A helix that mixes leucines with glutamates, lysine and arginine poses an awkward chemical problem: a binder has to cover the greasy patches without stranding the charges beside them. The site here, on an asymmetrical bis(5'-nucleosyl)-tetraphosphatase from Clostridiaceae, combined such a helix with neighbouring strands and loops. The binder was a 112-residue nanobody.

Target sequence: MGIQFGQEREKSYGAVIINEKKEFLLIRHKNGGHWDFPKGHKEAGESSKETALREVLEETGLTVRLIEGFKEKSRYSPKPGVEKTVTFYLGFSMGEVQIQEEEILDFEYLTYDEAKARITFKESKSIIASAKQFIDTYLQSNED

Starting nanobody: EVQLVESGGGLVQAGGSLRLSCVASGIMDGVLVYAWYRQPPGNERDWVATIVGNARRYADSVKGRFTVSRDNAKNTLYLQMNSLEPEDTATYYCWDNHGPIWGQGTLVTVSS

Folding the sequences together gives this model.
Amino acid sequence: MGIQFGQEREKSYGAVIINEKKEFLLIRHKNGGHWDFPKGHKEAGESSKETALREVLEETGLTVRLIEGFKEKSRYSPKPGVEKTVTFYLGFSMGEVQIQEEEILDFEYLTYDEAKARITFKESKSIIASAKQFIDTYLQSNED
Amino acid sequence: EVQLVESGGGLVQAGGSLRLSCVASGIMDGVLVYAWYRQPPGNERDWVATIVGNARRYADSVKGRFTVSRDNAKNTLYLQMNSLEPEDTATYYCWDNHGPIWGQGTLVTVSS
């Protein structure tokens, strides 16, 4: 049995989402007004990928195709005594955003530089940087 | 190779109902997202509905009239379309997260 960093561990799953114009999706959560990626907690019987895709659908209405080979984690403390780990996948979106207005204030598709500047937390800035590097390699390999 | 075959389209009067089916064949590992799209004559393909597990989302134009569902045992995605309107006239396509392979679709024509 391991003693956890902090006193409580939380896990969430989400995705970095890009559109056909290579813009990154950010959402603004009502609580705190923070700009970040869509994410949320697992429900019983779900895999990590299933959780991420369901949370994207619930929060943004987007249909997403995941890009294989990208899986990155961020760790941060949202409040004292809590350590949160978020696992992010990467995917392409299709369709128009329909935010879940009960929890989400706003959304925007942004270029990489704009999105990185807009993201509230430095941990998610690291995630988008990893995603950018990955997708540039991926698109260059598949342009032919 | 994954193939998606749509069926159930046809001519129906406004106010009527149809149920579309989409049967998937091939490798189903990793398929977690299923969707319906439609392409009205002379227009671009539009999103209709998406299902992931128990979560479902619909385009505003079809909310309350259309229901997406899935039978995992039959590898079949359904779209129940009620209270059909002439604006629902389109070729309907199913989609899964392996995309972007589109089939021939199934034509729905709603007469006024």

Every structure and binding effect described here was computed, not measured. Residues are numbered sequentially along each chain, not by an antibody scheme.

At the start, the nanobody's CDR1 and CDR2 loops lay against the helix around target Leu53 and Leu57, while Trp95 of CDR3 rested on the strands. A script chose the changes, applying each trial to the best design so far, called the parent.

## Trial 1: Position 54

As a variant of the starting design, N54S was predicted to be a stronger binder. Asn54, in CDR2, had no lasting contact with the target, whereas serine hydrogen-bonded to target Glu43. The binder's Ala55 also gained packing against target Leu57. A short hydroxyl side chain is a good donor to a carboxylate, and it probably fitted this spot better than the amide. N54S was carried forward.

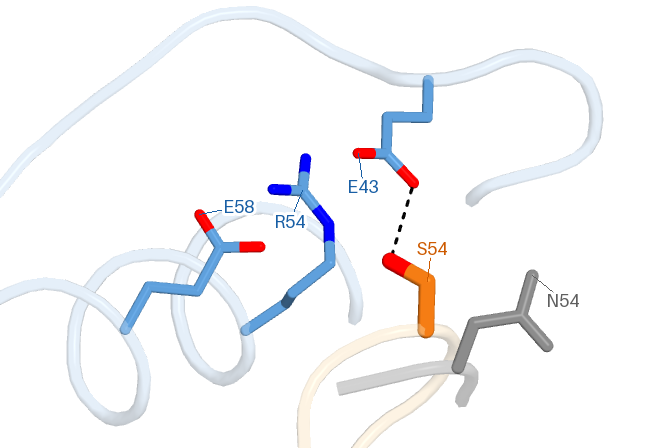
N54S near target Glu43, Arg54 and Glu58, with the old side chain in gray, the new one in orange and target residues in blue. Throughout, dashed lines are the polar contacts of just the one model drawn; the text counts only contacts that most of the models share.

## Trial 2: Positions 54 and 95

Next came S54Y+W95V, which hurt predicted binding. Tyr54 kept the hydrogen bond to target Glu43 and added packing on that residue and target Arg54. In CDR3, however, Val95 lost the hold that tryptophan had on target Thr63 and Met94. The binder's Ala55 also left target Leu57, and its Arg57 lost a bond to target Gln98. Removing the broad indole is a plausible cause, but neither change was tested alone, and both were dropped.

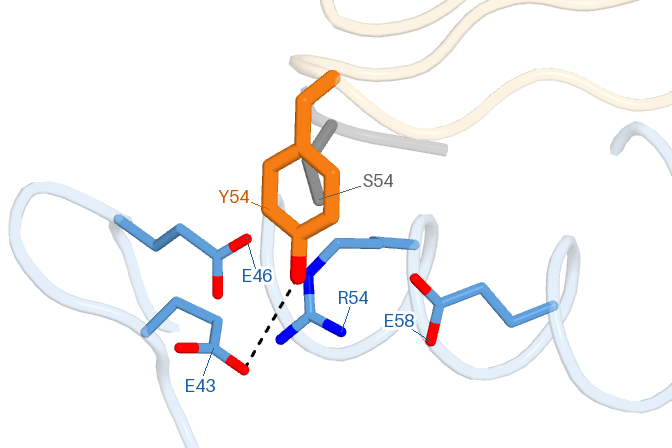
S54Y beside target Glu43, Glu46, Arg54 and Glu58.

## Trial 3: Position 53

Variant G53L was predicted to lower affinity. Gly53 of CDR2 only grazed target Glu50, while leucine packed against target Glu46, Glu50 and Arg54. Meanwhile, the binder's Ser54 lost its bond to target Glu43, and Trp95 came off target Met94. A greasy side chain among charges seems to have been a poor trade for those interactions, so glycine stayed.

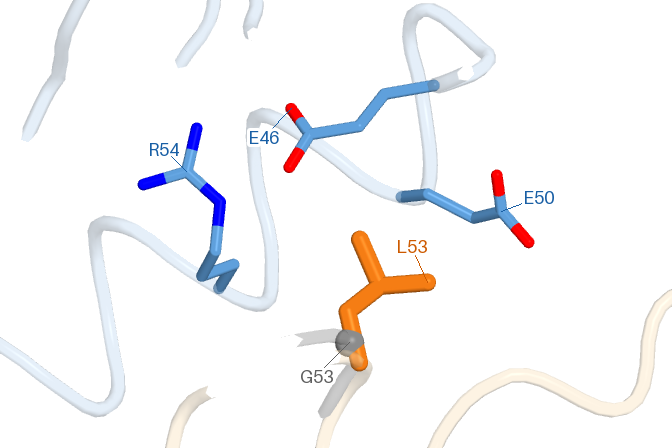
G53L among target Glu46, Glu50 and Arg54.

## Trial 4: Position 51

Compared with the parent, I51V was a weaker binder in the model. Ile51 of CDR2 just brushed target Leu57. The shorter valine made no stable contact, and the binder's Ala55 lost its packing on the same leucine. Isoleucine may have mattered mostly by supporting the loop's shape, and it was retained.

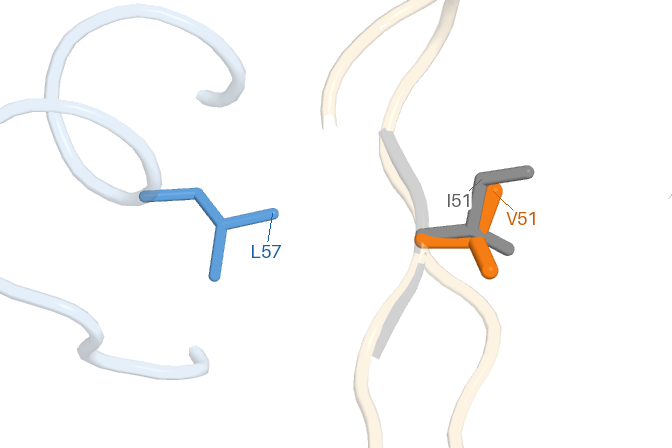
I51V near target Leu57.

## Trial 5: Positions 56 and 57

Consider R56V+R57T: it hurt predicted binding badly, leaving no reliable model of the complex. In the parent's CDR2, Arg56 hardly reached target Leu57, but Arg57 was deeply involved. It hydrogen-bonded to the backbone of target Leu57, Glu58 and Gln98, also bonded to the Gln98 side chain, and packed on Leu57 and Gly61. Losing that network was the likelier problem, though the pair could not establish it. Both arginines stayed.

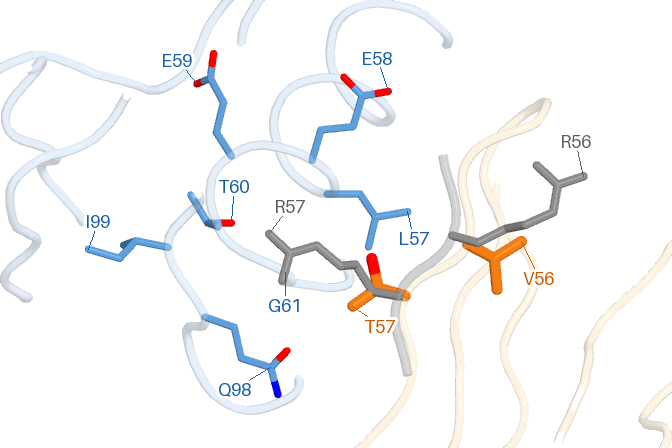
R56V+R57T with target Leu57 through Gly61, Gln98 and Ile99.

## Trial 6: Position 57

Variant R57Y was predicted to lower affinity sharply, with no trustworthy placement on the target. Here the binder's Arg57 was replaced alone, so its neighbour could not be blamed. Backbone carbonyls at the end of a helix welcome hydrogen-bond donors, which arginine supplies on a flexible arm. Tyrosine's rigid ring and lone hydroxyl presumably could not stand in. The parent was kept.

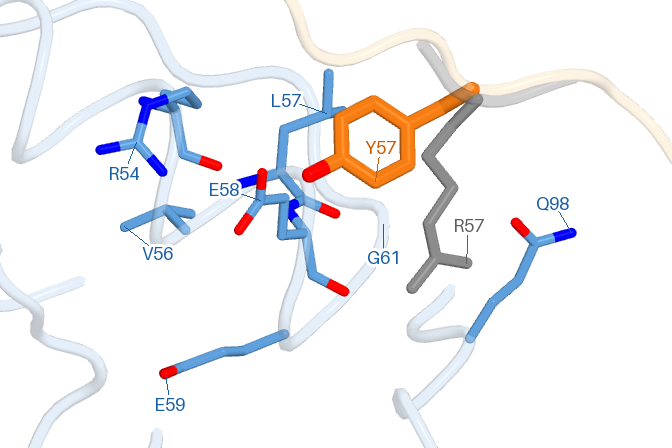
R57Y laid onto the earlier design's pose, near target Arg54, Leu57, Glu58, Gly61 and Gln98.

## Trial 7: Position 57 again

As a variant of the parent, R57E was computed to bind more weakly. Glutamate still packed on target Leu57, but it lost the Gly61 contact and all of arginine's hydrogen bonds. A carboxylate cannot donate to backbone carbonyls, which supports the idea that this position needed donors. The contacts did not explain why it fared less badly than tyrosine. Arg57 remained in the binder.

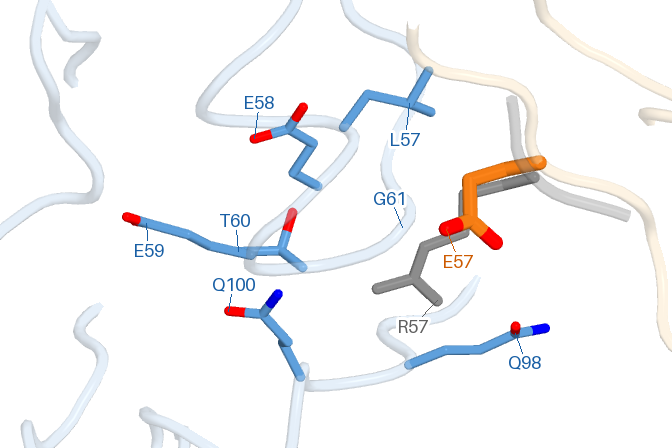
R57E beside target Leu57 through Gly61, Gln98 and Gln100.

## Trial 8: Positions 50 and 54

Now take T50H+S54Q. It greatly harmed predicted binding, and the model could not settle on a complex. The parent's Thr50, in CDR2, packed on target Leu57 and Thr63 and hydrogen-bonded to the latter, while its Ser54 bonded to target Glu43. Histidine may have crowded the snug threonine site, but the longer glutamine could also have contributed. Neither was kept.

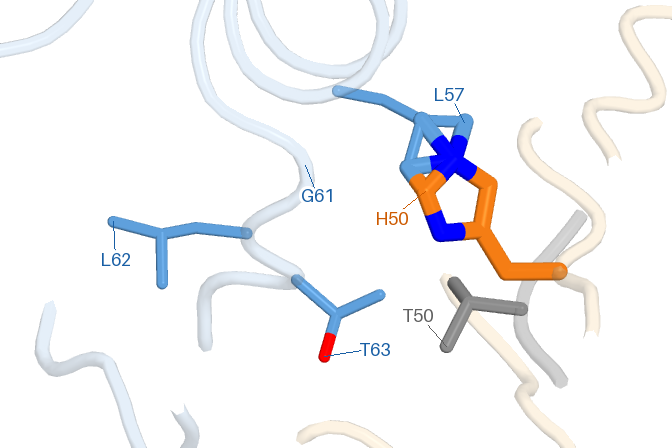
T50H near target Leu57, Gly61, Leu62 and Thr63.

## Trial 9: Position 58

Variant Y58S was predicted to leave affinity about the same. Tyr58, at the end of CDR2, had only a glancing contact with target Gln98, and so did serine. The aromatic ring apparently added little to this interface. With no clear gain, the parent kept its tyrosine.

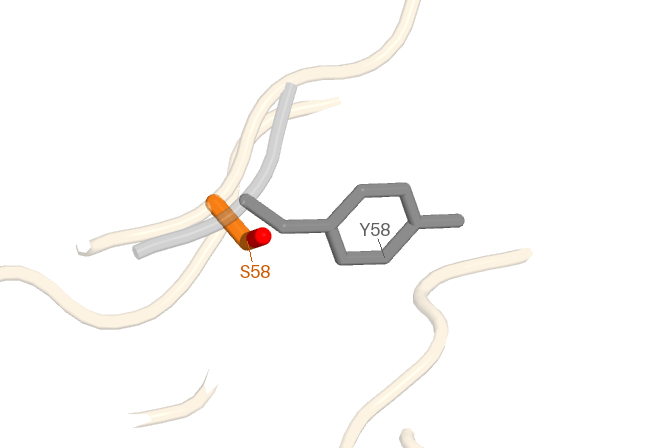
Y58S, with no target residue close enough to be drawn.

## Trial 10: Positions 32 and 54

Against the parent, L32N+S54D was expected to be a far weaker binder, and no dependable bound structure emerged. Leu32 of CDR1 had packed on target Lys49, Glu50 and Leu53, a surface less suited to a polar amide. Aspartate, meanwhile, replaced the binder's hydrogen-bond donor to target Glu43 with a like charge. Either could have done damage, and both were discarded.

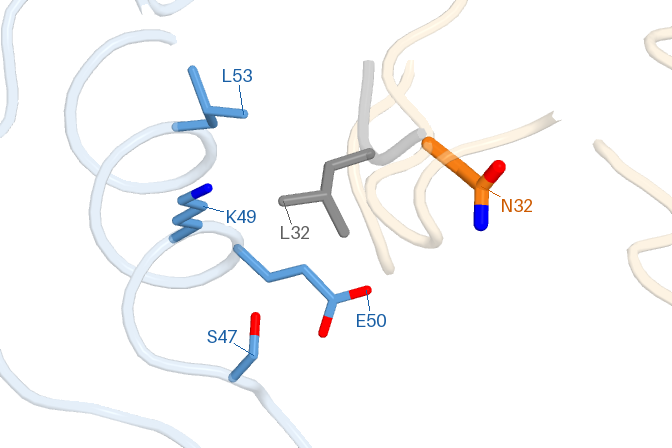
L32N beside target Ser47, Lys49, Glu50 and Leu53.

## Trial 11: Position 55

Then there was A55M, which severely hurt predicted binding and gave no credible docked arrangement. Ala55 of CDR2 had nestled against target Arg54, Leu57 and Glu58. When a methyl group already reaches the helix, there is probably little room for methionine's long chain. Alanine stayed.

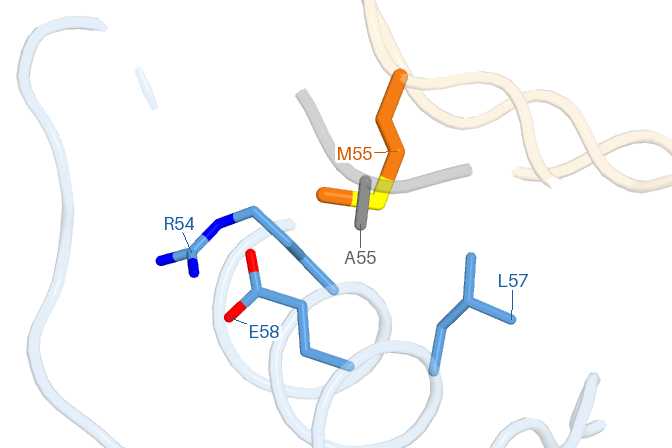
A55M against target Arg54, Leu57 and Glu58.

## Trial 12: Position 52

Variant V52Y came out as strongly affinity-lowering in the prediction, again without a convincing complex. Val52 of CDR2 had sat on target Leu53, Arg54 and Leu57, in the middle of the helix face. That surface suited a compact hydrophobic group, and tyrosine was probably too large to let the loop lie against it. Valine was retained.

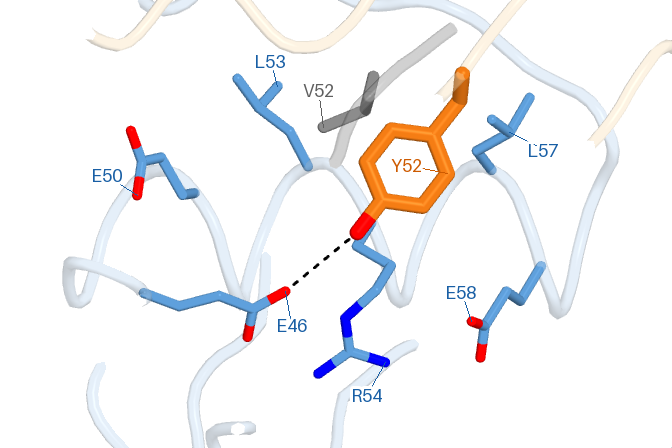
V52Y facing target Glu46, Glu50, Leu53, Arg54, Leu57 and Glu58.

## Trial 13: Position 32

As a lone change to the parent, L32N made a weaker predicted binder. Asparagine kept contact with target Glu50 but lost Lys49 and Leu53, and the binder's Ala55 slipped off target Leu57. Leucine's hydrophobic packing evidently helped this parent, and it stayed. The loss was milder than in trial 10, suggesting that S54D had added to the damage there.

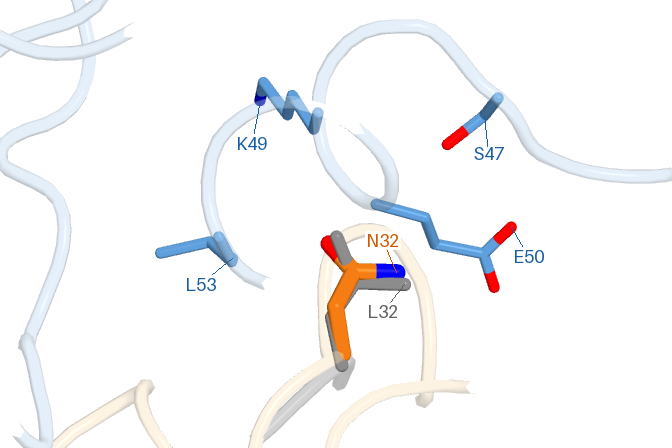
L32N on its own, near target Ser47, Lys49, Glu50 and Leu53.

## Trial 14: Position 100

Turning to P100K, this change helped predicted binding. Neither proline nor lysine at this CDR3 position made steady contact with the target, so the effect appeared indirect. In the binder's CDR1, Tyr34 gained packing on target Leu53 and Thr63 and a hydrogen bond to the backbone of target Val64. At the same time, the binder's Leu32 left target Lys49 and Leu53, and its Val33 also left Leu53. Removing proline's backbone constraint may have let the loops settle differently. P100K joined N54S in the parent.

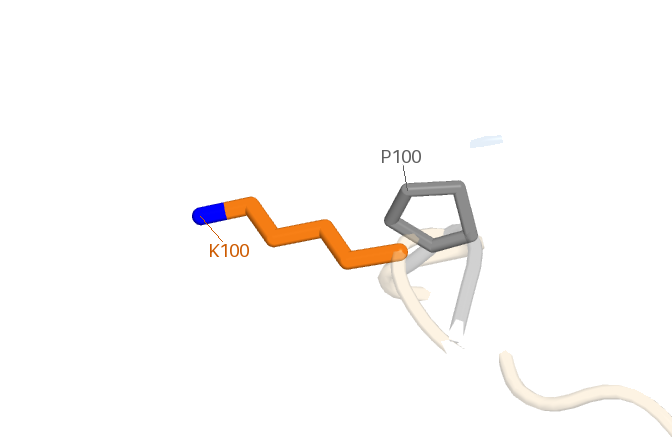
P100K with the old binder laid onto the new pose, and no target residue close enough to be drawn.

## Trial 15: Positions 53 and 98

Variant G53S+H98Y was predicted to enhance affinity. In CDR2, Gly53 had no lasting target contact, while serine packed on and hydrogen-bonded to target Glu46. Unlike the earlier leucine, it offered a small polar group to this charged patch. In CDR3, His98 had packed on and bonded to target Glu68. Tyrosine gave up that bond but kept the packing, reached target Leu66 and hydrogen-bonded to target Lys49. The binder's Tyr37 lost contact with target Met94. Both changes were kept, though their contributions could not be separated.

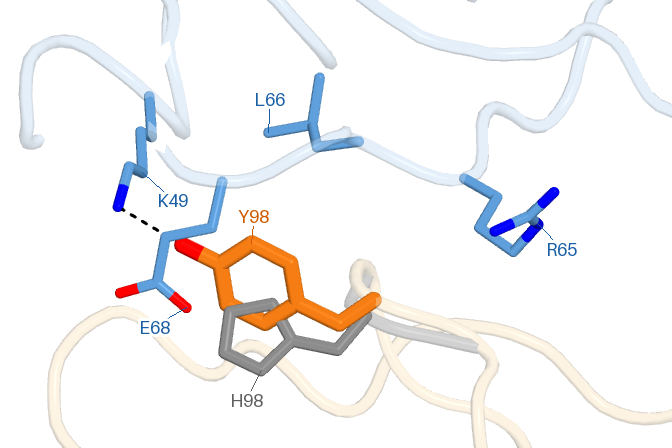
H98Y among target Lys49, Arg65, Leu66 and Glu68.

## What the target wants

The best design carried G53S+N54S+H98Y+P100K. It was predicted to bind far better than the start, with a confidently modelled interface.

Final nanobody: EVQLVESGGGLVQAGGSLRLSCVASGIMDGVLVYAWYRQPPGNERDWVATIVSSARRYADSVKGRFTVSRDNAKNTLYLQMNSLEPEDTATYYCWDNYGKIWGQGTLVTVSS

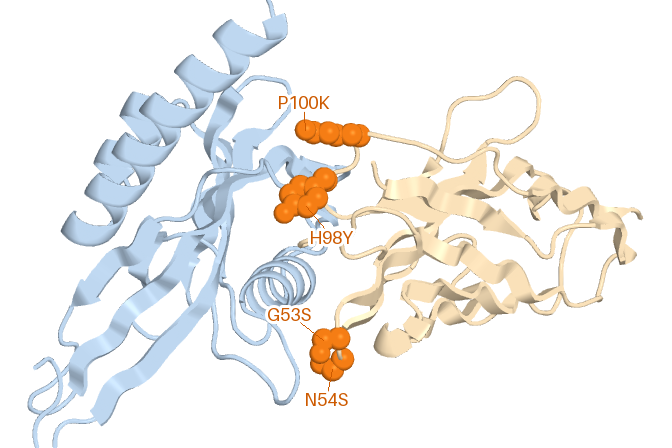
The final complex, with the target in pale blue, the binder in pale orange and side chains that differ from the start as orange spheres.

The predictions favor a compact CDR2 against the helix around target Leu53 and Leu57: threonine at binder position 50, valine at 52 and alanine at 55, with Ile51 alongside. They favor arginine at binder position 57 to bond to the backbone of target Leu57 and Glu58. Toward target Glu43 and Glu46, they favor small hydroxyl donors, with the evidence clearer for Ser54 than for Ser53.

Aromatics carried the other side of the modelled interface. The binder's Tyr34, Trp47 and Trp95 gathered around target Thr63, its Tyr98 reached target Lys49, Leu66 and Glu68, and its Asn97 bonded backbone to backbone with target Leu66. Lysine was preferred to proline at binder position 100, apparently indirectly.

The predictions argue against bulk at binder positions 52 and 55, leucine at 53 and loss of arginine at 57. Less directly, they caution against an acid facing target Glu43 and against shrinking the binder's Trp95.